The nanobody covered a helical surface on a PH domain-containing protein from Rhodococcus. One stretch of this surface was rich in acidic side chains, the other carried arginines and a histidine, and aliphatic residues lay among the charges in both. Nothing was tested at the bench: the structures and all effects on binding were computational predictions.

Target sequence: MRLVTADDNFPLAGDADHEQASVWVEMLDREIDEVSAAIEKTEQKALAEHRVGAVDRARRFDAEVERLGAQLRELHRMRRNLTDRFS

Starting nanobody, numbered sequentially along the chain: EVQLVESGGGLVQPGGSLRLSCAASGFTLSVREMSWVRQAPGKGLEWIGRIDFFGSTSYNPSLQSLVTISRDNSKNTLYLQMNSLRAEDTATYYCARHNHSNFEIDYWGQGTTVTVSS

Folding the sequences together gives this model.
Amino acid sequence: MRLVTADDNFPLAGDADHEQASVWVEMLDREIDEVSAAIEKTEQKALAEHRVGAVDRARRFDAEVERLGAQLRELHRMRRNLTDRFS
Amino acid sequence: EVQLVESGGGLVQPGGSLRLSCAASGFTLSVREMSWVRQAPGKGLEWIGRIDFFGSTSYNPSLQSLVTISRDNSKNTLYLQMNSLRAEDTATYYCARHNHSNFEIDYWGQGTTVTVSS
């Protein structure tokens, strides 16, 4: 998944900067929703594999949940950074 | 299916300590913001504290010196350590899960009852 940050493409300060930050927050919120849905789907896959004793497959899904969780935390960190800069 | 099951409640003497557990199933605890909430008999809900995505804890200021929230990711379990218990700490204690996107609580446990009596 590719992330867009204000730091890479931020234009000059002013009203245009606030409007651009709003666009980036909307993009981050969409990504947060997508990663959140992926976590929930992957959690259900892990649960299903645990129930049938498929330990290796369950561990792979558990690991994917942790990876997605790290990504989710970073998206929230980026979102907070934007809202703090323009609040 | 998402479930939260609290345990560790019971009768305890004033001044005592107690650790409550919240066993989570159907989701991975370590990637969720979680809270503890209590309700004394005949009273409203009182927020105790939370643990966020980053592992940082935040507490109700009136309870801050008496409680500690922790988690054990290998057991998918959340803990509430309570010290110096008083009769006013008698309550049903709940763990609660926060939604990823807006952080509103989306699941509650069934609760475990703590009774502090002399």

In the starting complex, T28, S30, V31 and R32 of the binder's CDR1 met target residues E40, E43, V65, E66 and G69. F53 and F54 of CDR2 lay against the target's L72, R73, H76 and R77, while H100, S101 and F103 of CDR3 reached its D33, S36, L72 and H76. Each mutant was made from, and compared with, the best design so far, called the template.

## Mutant 1: G26R and F53Q

The substitutions G26R in CDR1 and F53Q in CDR2 were strongly disfavored by the calculation. Binder G26 had only grazed target E43, Q44 and L47, whereas the F53 ring had rested against target L72, R73 and H76. The mutant could not be placed reliably, so its contacts were unknown. Trading a well-seated ring for a polar amide was a plausible cost, but the bulky new arginine may also have contributed.

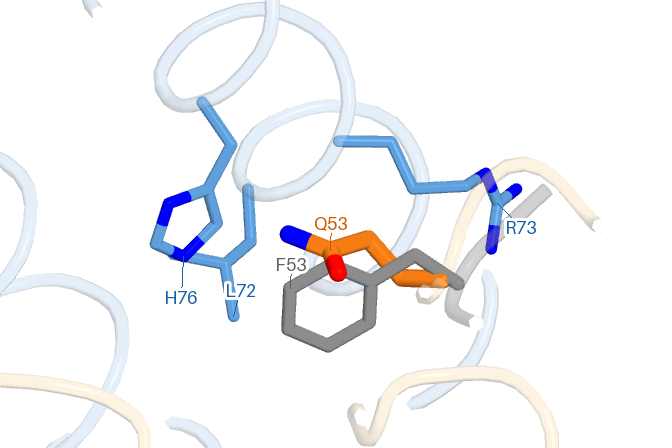
F53Q is shown beside target L72, R73 and H76, with the old side chain in gray, the new one in orange and the target residues in blue. Dashes in these pictures mark polar contacts in a single prediction; the description keeps to bonds found in a majority of the models.

## Mutant 2: G26A and H100L

Combining G26A with H100L in CDR3 was predicted to boost binding greatly, and this mutant became the template. Like the histidine, L100 contacted target S36 and L72 and made a backbone hydrogen bond to H76, but it also reached target I39. A26 remained at the fringe, near target Q44 and L47.

Elsewhere, binder S30 and F53 gained backbone hydrogen bonds to target R73, binder V31 met target E66, and the salt bridge from binder R32 moved from target E40 to E43. Leucine probably suited the nonpolar patch better than the more polar histidine, although its effect was not separated from that of A26.

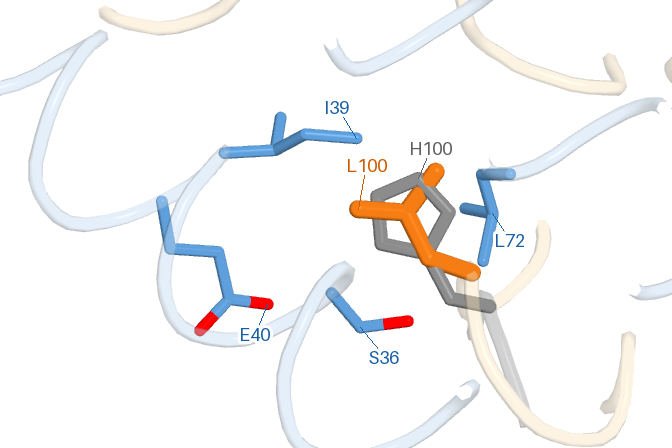
H100L is shown with target S36, I39, E40 and L72.

## Mutant 3: L100Y and S101D

With L100Y and S101D side by side in CDR3, the nanobody was a far poorer predicted binder. In the template, L100 had fitted against target S36, I39 and L72, and S101 had hydrogen-bonded to target D33 and S36. No dependable binding geometry emerged for the mutant. Tyrosine may have been too large for the leucine site, and aspartate may have been repelled by target D33.

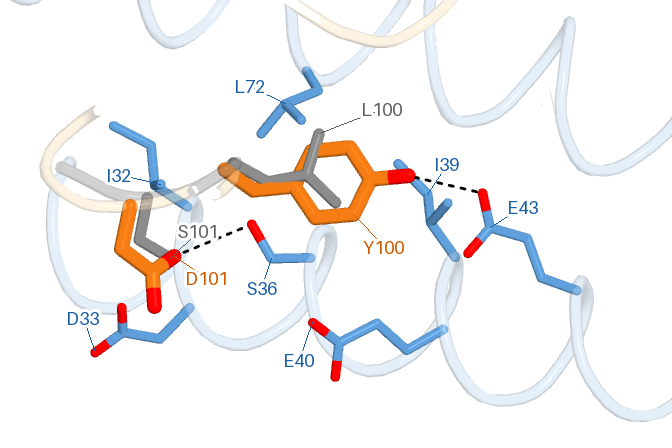
L100Y and S101D are shown with target I32, D33, S36, I39, E40, E43 and L72.

## Mutant 4: R32K and F54M

The mutant carrying R32K in CDR1 and F54M in CDR2 underperformed badly in silico. Binder R32 had formed a salt bridge with target E43, and F54 had lain across target R73, H76, R77 and R80. Lysine kept the charge without the broad guanidinium group, and methionine kept the hydrophobicity without the flat ring. Either change of shape could have mattered, but the modelled complex was too uncertain to tell.

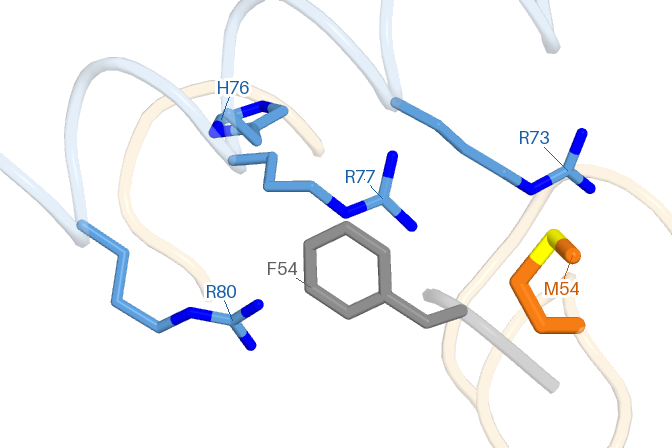
F54M is shown with target R73, H76, R77 and R80, with the mutant laid onto the template's pose.

## Mutant 5: S30T and S101D

Pairing S30T in CDR1 with S101D was predicted to diminish binding sharply. Binder S30 had hydrogen-bonded to target E66 and, through a backbone interaction, to R73, while S101 had engaged target D33 and S36. The mutant's position on the target was unresolved. The recurrence of S101D in a poor result was consistent with repulsion by target D33, though threonine's extra methyl group might also have crowded position 30.

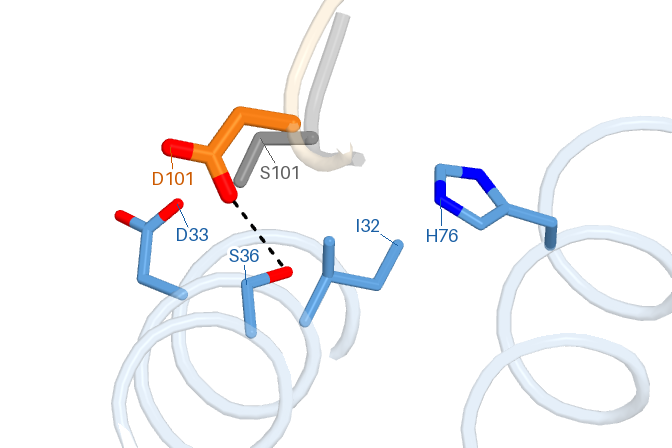
S101D is shown with target I32, D33, S36 and H76.

## Mutant 6: R32Q

On its own, R32Q was predicted to be highly deleterious. Glutamine could offer hydrogen bonds but had no charge to sustain the salt bridge with target E43, and the calculation found no convincing complex. Because nothing else was changed, this result showed the template's dependence on R32, most likely through that ion pair.

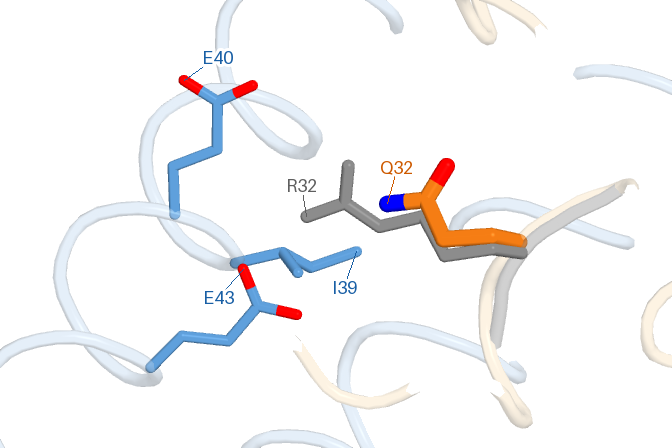
R32Q is shown with target I39, E40 and E43, with the mutant superimposed on the template's pose.

## Mutant 7: S30Q

The calculation heavily disfavored S30Q. Where serine had hydrogen-bonded to target E66 and R73, glutamine merely brushed them. Binder V31 also lost contact with target E66, and F54 with target H76. Binder framework residue R71 no longer sat close to the like-charged target R73, but any relief was insufficient. The longer side chain apparently did not fit where CDR1 approached the helix closely.

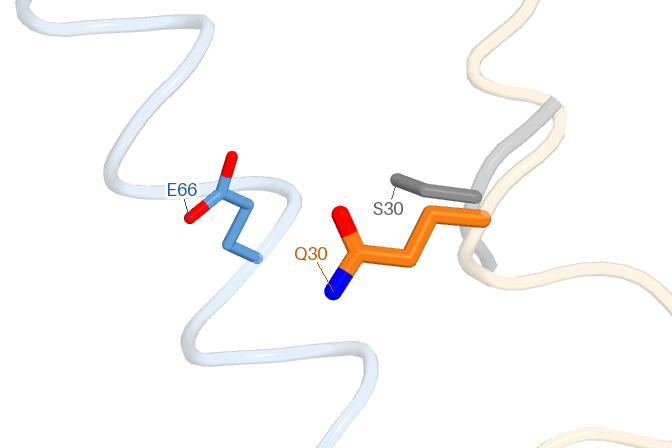
S30Q is shown beside target E66.

## Mutant 8: S30R

Placing arginine at the same position, S30R, gave a much poorer predicted binder. R30 lay against target E66 and formed a salt bridge with it, but also brought positive charge close to target R73. Binder F53 lost its backbone hydrogen bond to that arginine, and F54 lost contact with target R80. Taken with S30Q, this suggested that a long side chain here disturbed the neighboring loop, even when it found a complementary charge.

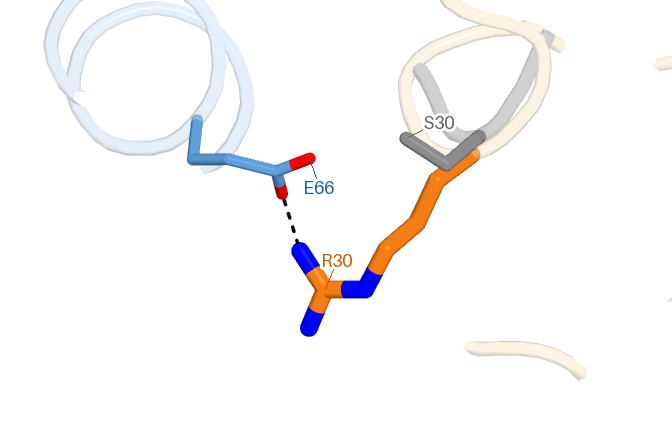
S30R is shown beside target E66.

## Mutant 9: S101K and F103H

The CDR3 substitutions S101K and F103H together were predicted to diminish binding. Lysine rested against target D33 and S36 without retaining serine's hydrogen bonds or forming a salt bridge. H103 scarcely reached target H76, against which the phenylalanine had sat. Binder S30, F53 and F54 also lost interactions with target R73, L72 and H76, respectively. The interface seemed to have loosened around target H76, but neither substitution could be blamed alone.

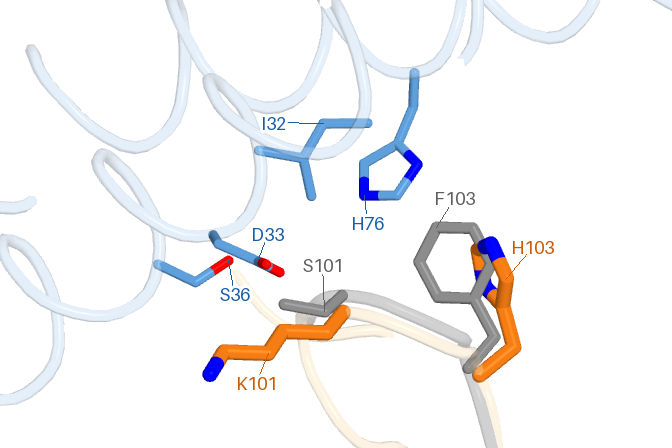
S101K and F103H are shown with target I32, D33, S36 and H76.

## Mutant 10: S101T

The S101T mutant outperformed the template in silico and replaced it. Serine's hydrogen bonds to target D33 and S36 gave way to a contact between threonine and target I32. The added methyl group may have supplied nonpolar contact worth more than those bonds, since polar groups at a protein surface can often bond just as well to water.

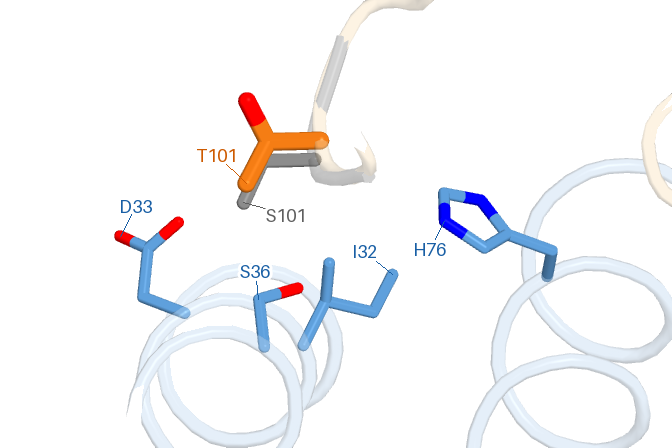
S101T is shown with target I32, D33, S36 and H76.

## Mutant 11: F27Y

Adding a hydroxyl group in CDR1 through F27Y was predicted to be strongly deleterious. Both rings made only glancing contact with target E43, so the interface contacts did not explain the result. An effect on the loop's own conformation was possible but was not demonstrated.

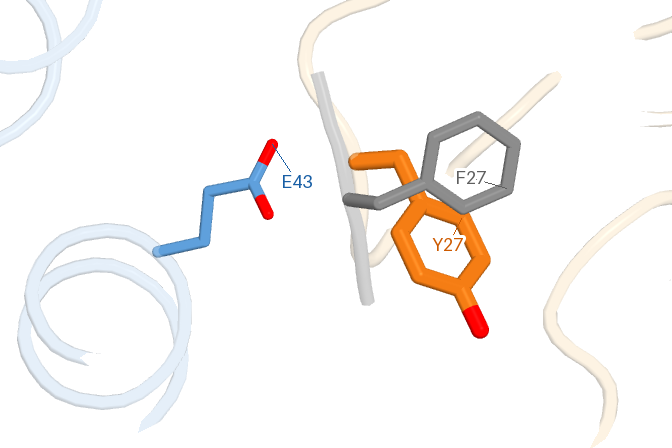
F27Y is shown beside target E43.

## Mutant 12: F54W and L100V

Together, F54W and L100V underperformed in silico by a wide margin. W54 gained a hydrogen bond to the backbone of target R73 and stayed against R73, H76 and R80, but left R77. V100 kept the interactions with target S36, L72 and H76 but fell short of I39. Binder T101 exchanged its contact with target I32 for a hydrogen bond to S36. The loss of nonpolar contact along CDR3 was a reasonable explanation, although the tryptophan's share was unknown.

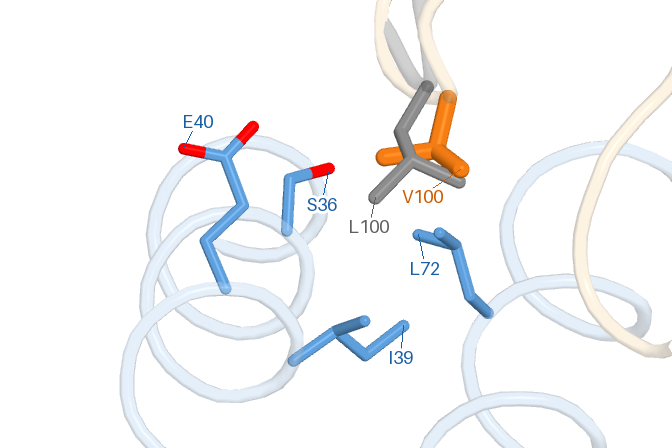
L100V is shown with target S36, I39, E40 and L72.

## Mutant 13: A26P and L100P

Prolines in CDR1 and CDR3, A26P and L100P, were severely disfavored by the calculation, which yielded no trustworthy arrangement of the complex. A26 had only skimmed target E43, Q44 and L47, while L100 had combined side-chain packing with a backbone hydrogen bond to target H76. With its constrained ring and missing amide hydrogen, proline could have distorted either loop, and at position 100 it also lacked leucine's reach.

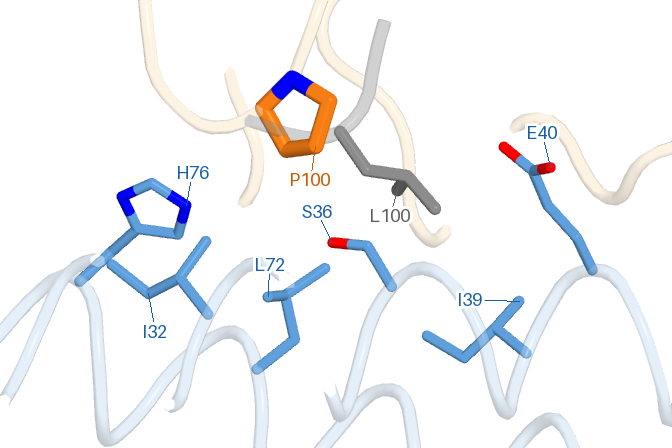
L100P is shown with target I32, S36, I39, E40, L72 and H76.

## Mutant 14: F54W and T101R

Combining F54W with T101R was predicted to be beneficial, and both were carried into the template. In place of threonine's contact with target I32, R101 formed salt bridges with target D33 and E40 and lay against S36. W54 hydrogen-bonded to the backbone of target R73 and contacted R73 and H76, giving up R77 and R80.

Arginine appeared well matched to the acidic stretch, making ion pairs that lysine had not made in mutant 9. F54W had now appeared in both a poorer and a better mutant, so its own contribution remained uncertain.

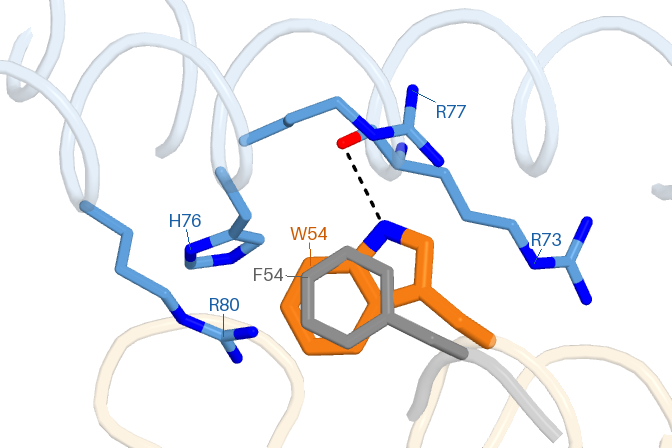
F54W is shown with target R73, H76, R77 and R80.

## Mutant 15: V31P and R32N

The adjacent CDR1 substitutions V31P and R32N produced a far poorer predicted binder. V31 had nestled against target V65, E66 and G69, and R32 had paired with target E43. New contacts could not be assigned with confidence. Removing the arginine's charge echoed R32Q and might have been sufficient, while proline could also have strained the loop.

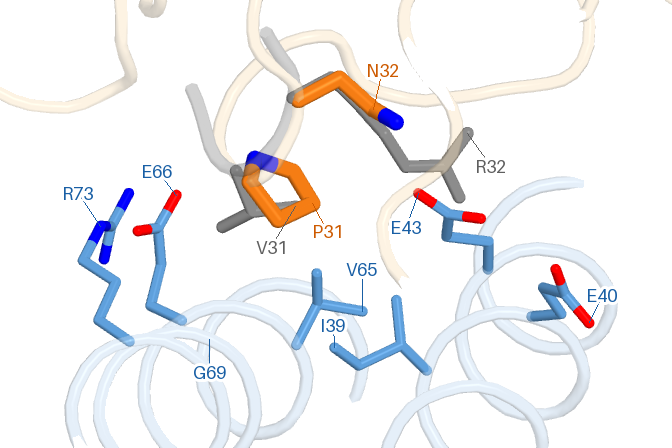
V31P and R32N are shown with target I39, E40, E43, V65, E66, G69 and R73, with the mutant laid onto the template's pose.

## Mutant 16: L100R

The single substitution L100R was predicted to diminish binding greatly. R100 retained the interactions with target I39, L72 and H76, and added hydrogen bonds to S36 and a salt bridge with E40. Binder T28 gained a hydrogen bond to target E43, and binder R101 paired with target D29 while leaving S36.

However, binder R32 lost its salt bridge with target E43, and V31 lost contact with target E66. Those losses, and the cost of placing a charge against nonpolar residues, probably outweighed the new polar interactions.

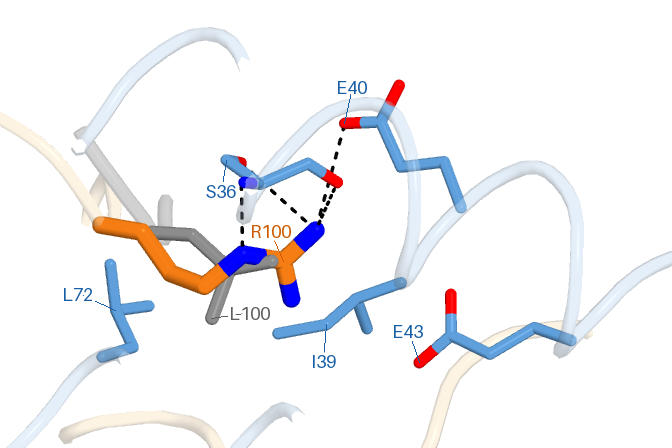
L100R is shown with target S36, I39, E40, E43 and L72.

## What the predictions favored

The best design of the series was mutant 14, a far better predicted binder than the starting nanobody, with a confidently modelled interface. It differed from the start by G26A, F54W, H100L and S101R.

Final sequence: EVQLVESGGGLVQPGGSLRLSCAASAFTLSVREMSWVRQAPGKGLEWIGRIDFWGSTSYNPSLQSLVTISRDNSKNTLYLQMNSLRAEDTATYYCARHNLRNFEIDYWGQGTTVTVSS

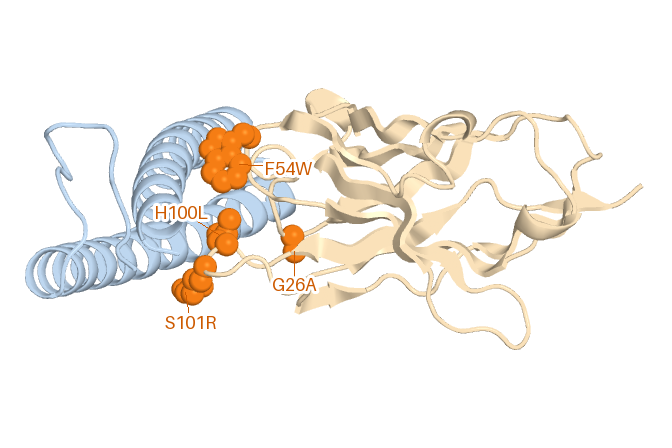
The whole final complex is shown with the target in pale blue, the binder in pale orange and the side chains that differ from the start as orange spheres.

In the binder's CDR3, the predictions favored leucine at position 100, nonpolar and long enough to reach target I39 as well as L72. Position 101 allowed more than one solution: threonine against target I32 or, in the best design, arginine spanning target D33 and E40. In CDR1 they favored a small hydrogen-bonding serine at 30, facing target E66, and arginine at 32, paired with target E43, with V31 retained between them. Aromatic side chains at binder positions 53, 54 and 103 covered the region of target L72, R73 and H76, although the evidence for each came only from paired substitutions.

The predictions argued against long side chains at binder position 30, loss of arginine at 32, tyrosine at 27 and arginine at 100. Less directly, they disfavored aspartate at 101, valine or tyrosine at 100, and the loop prolines tested. A new salt bridge was no guarantee of better predicted binding when it came at the expense of the contacts anchoring CDR1 and CDR2.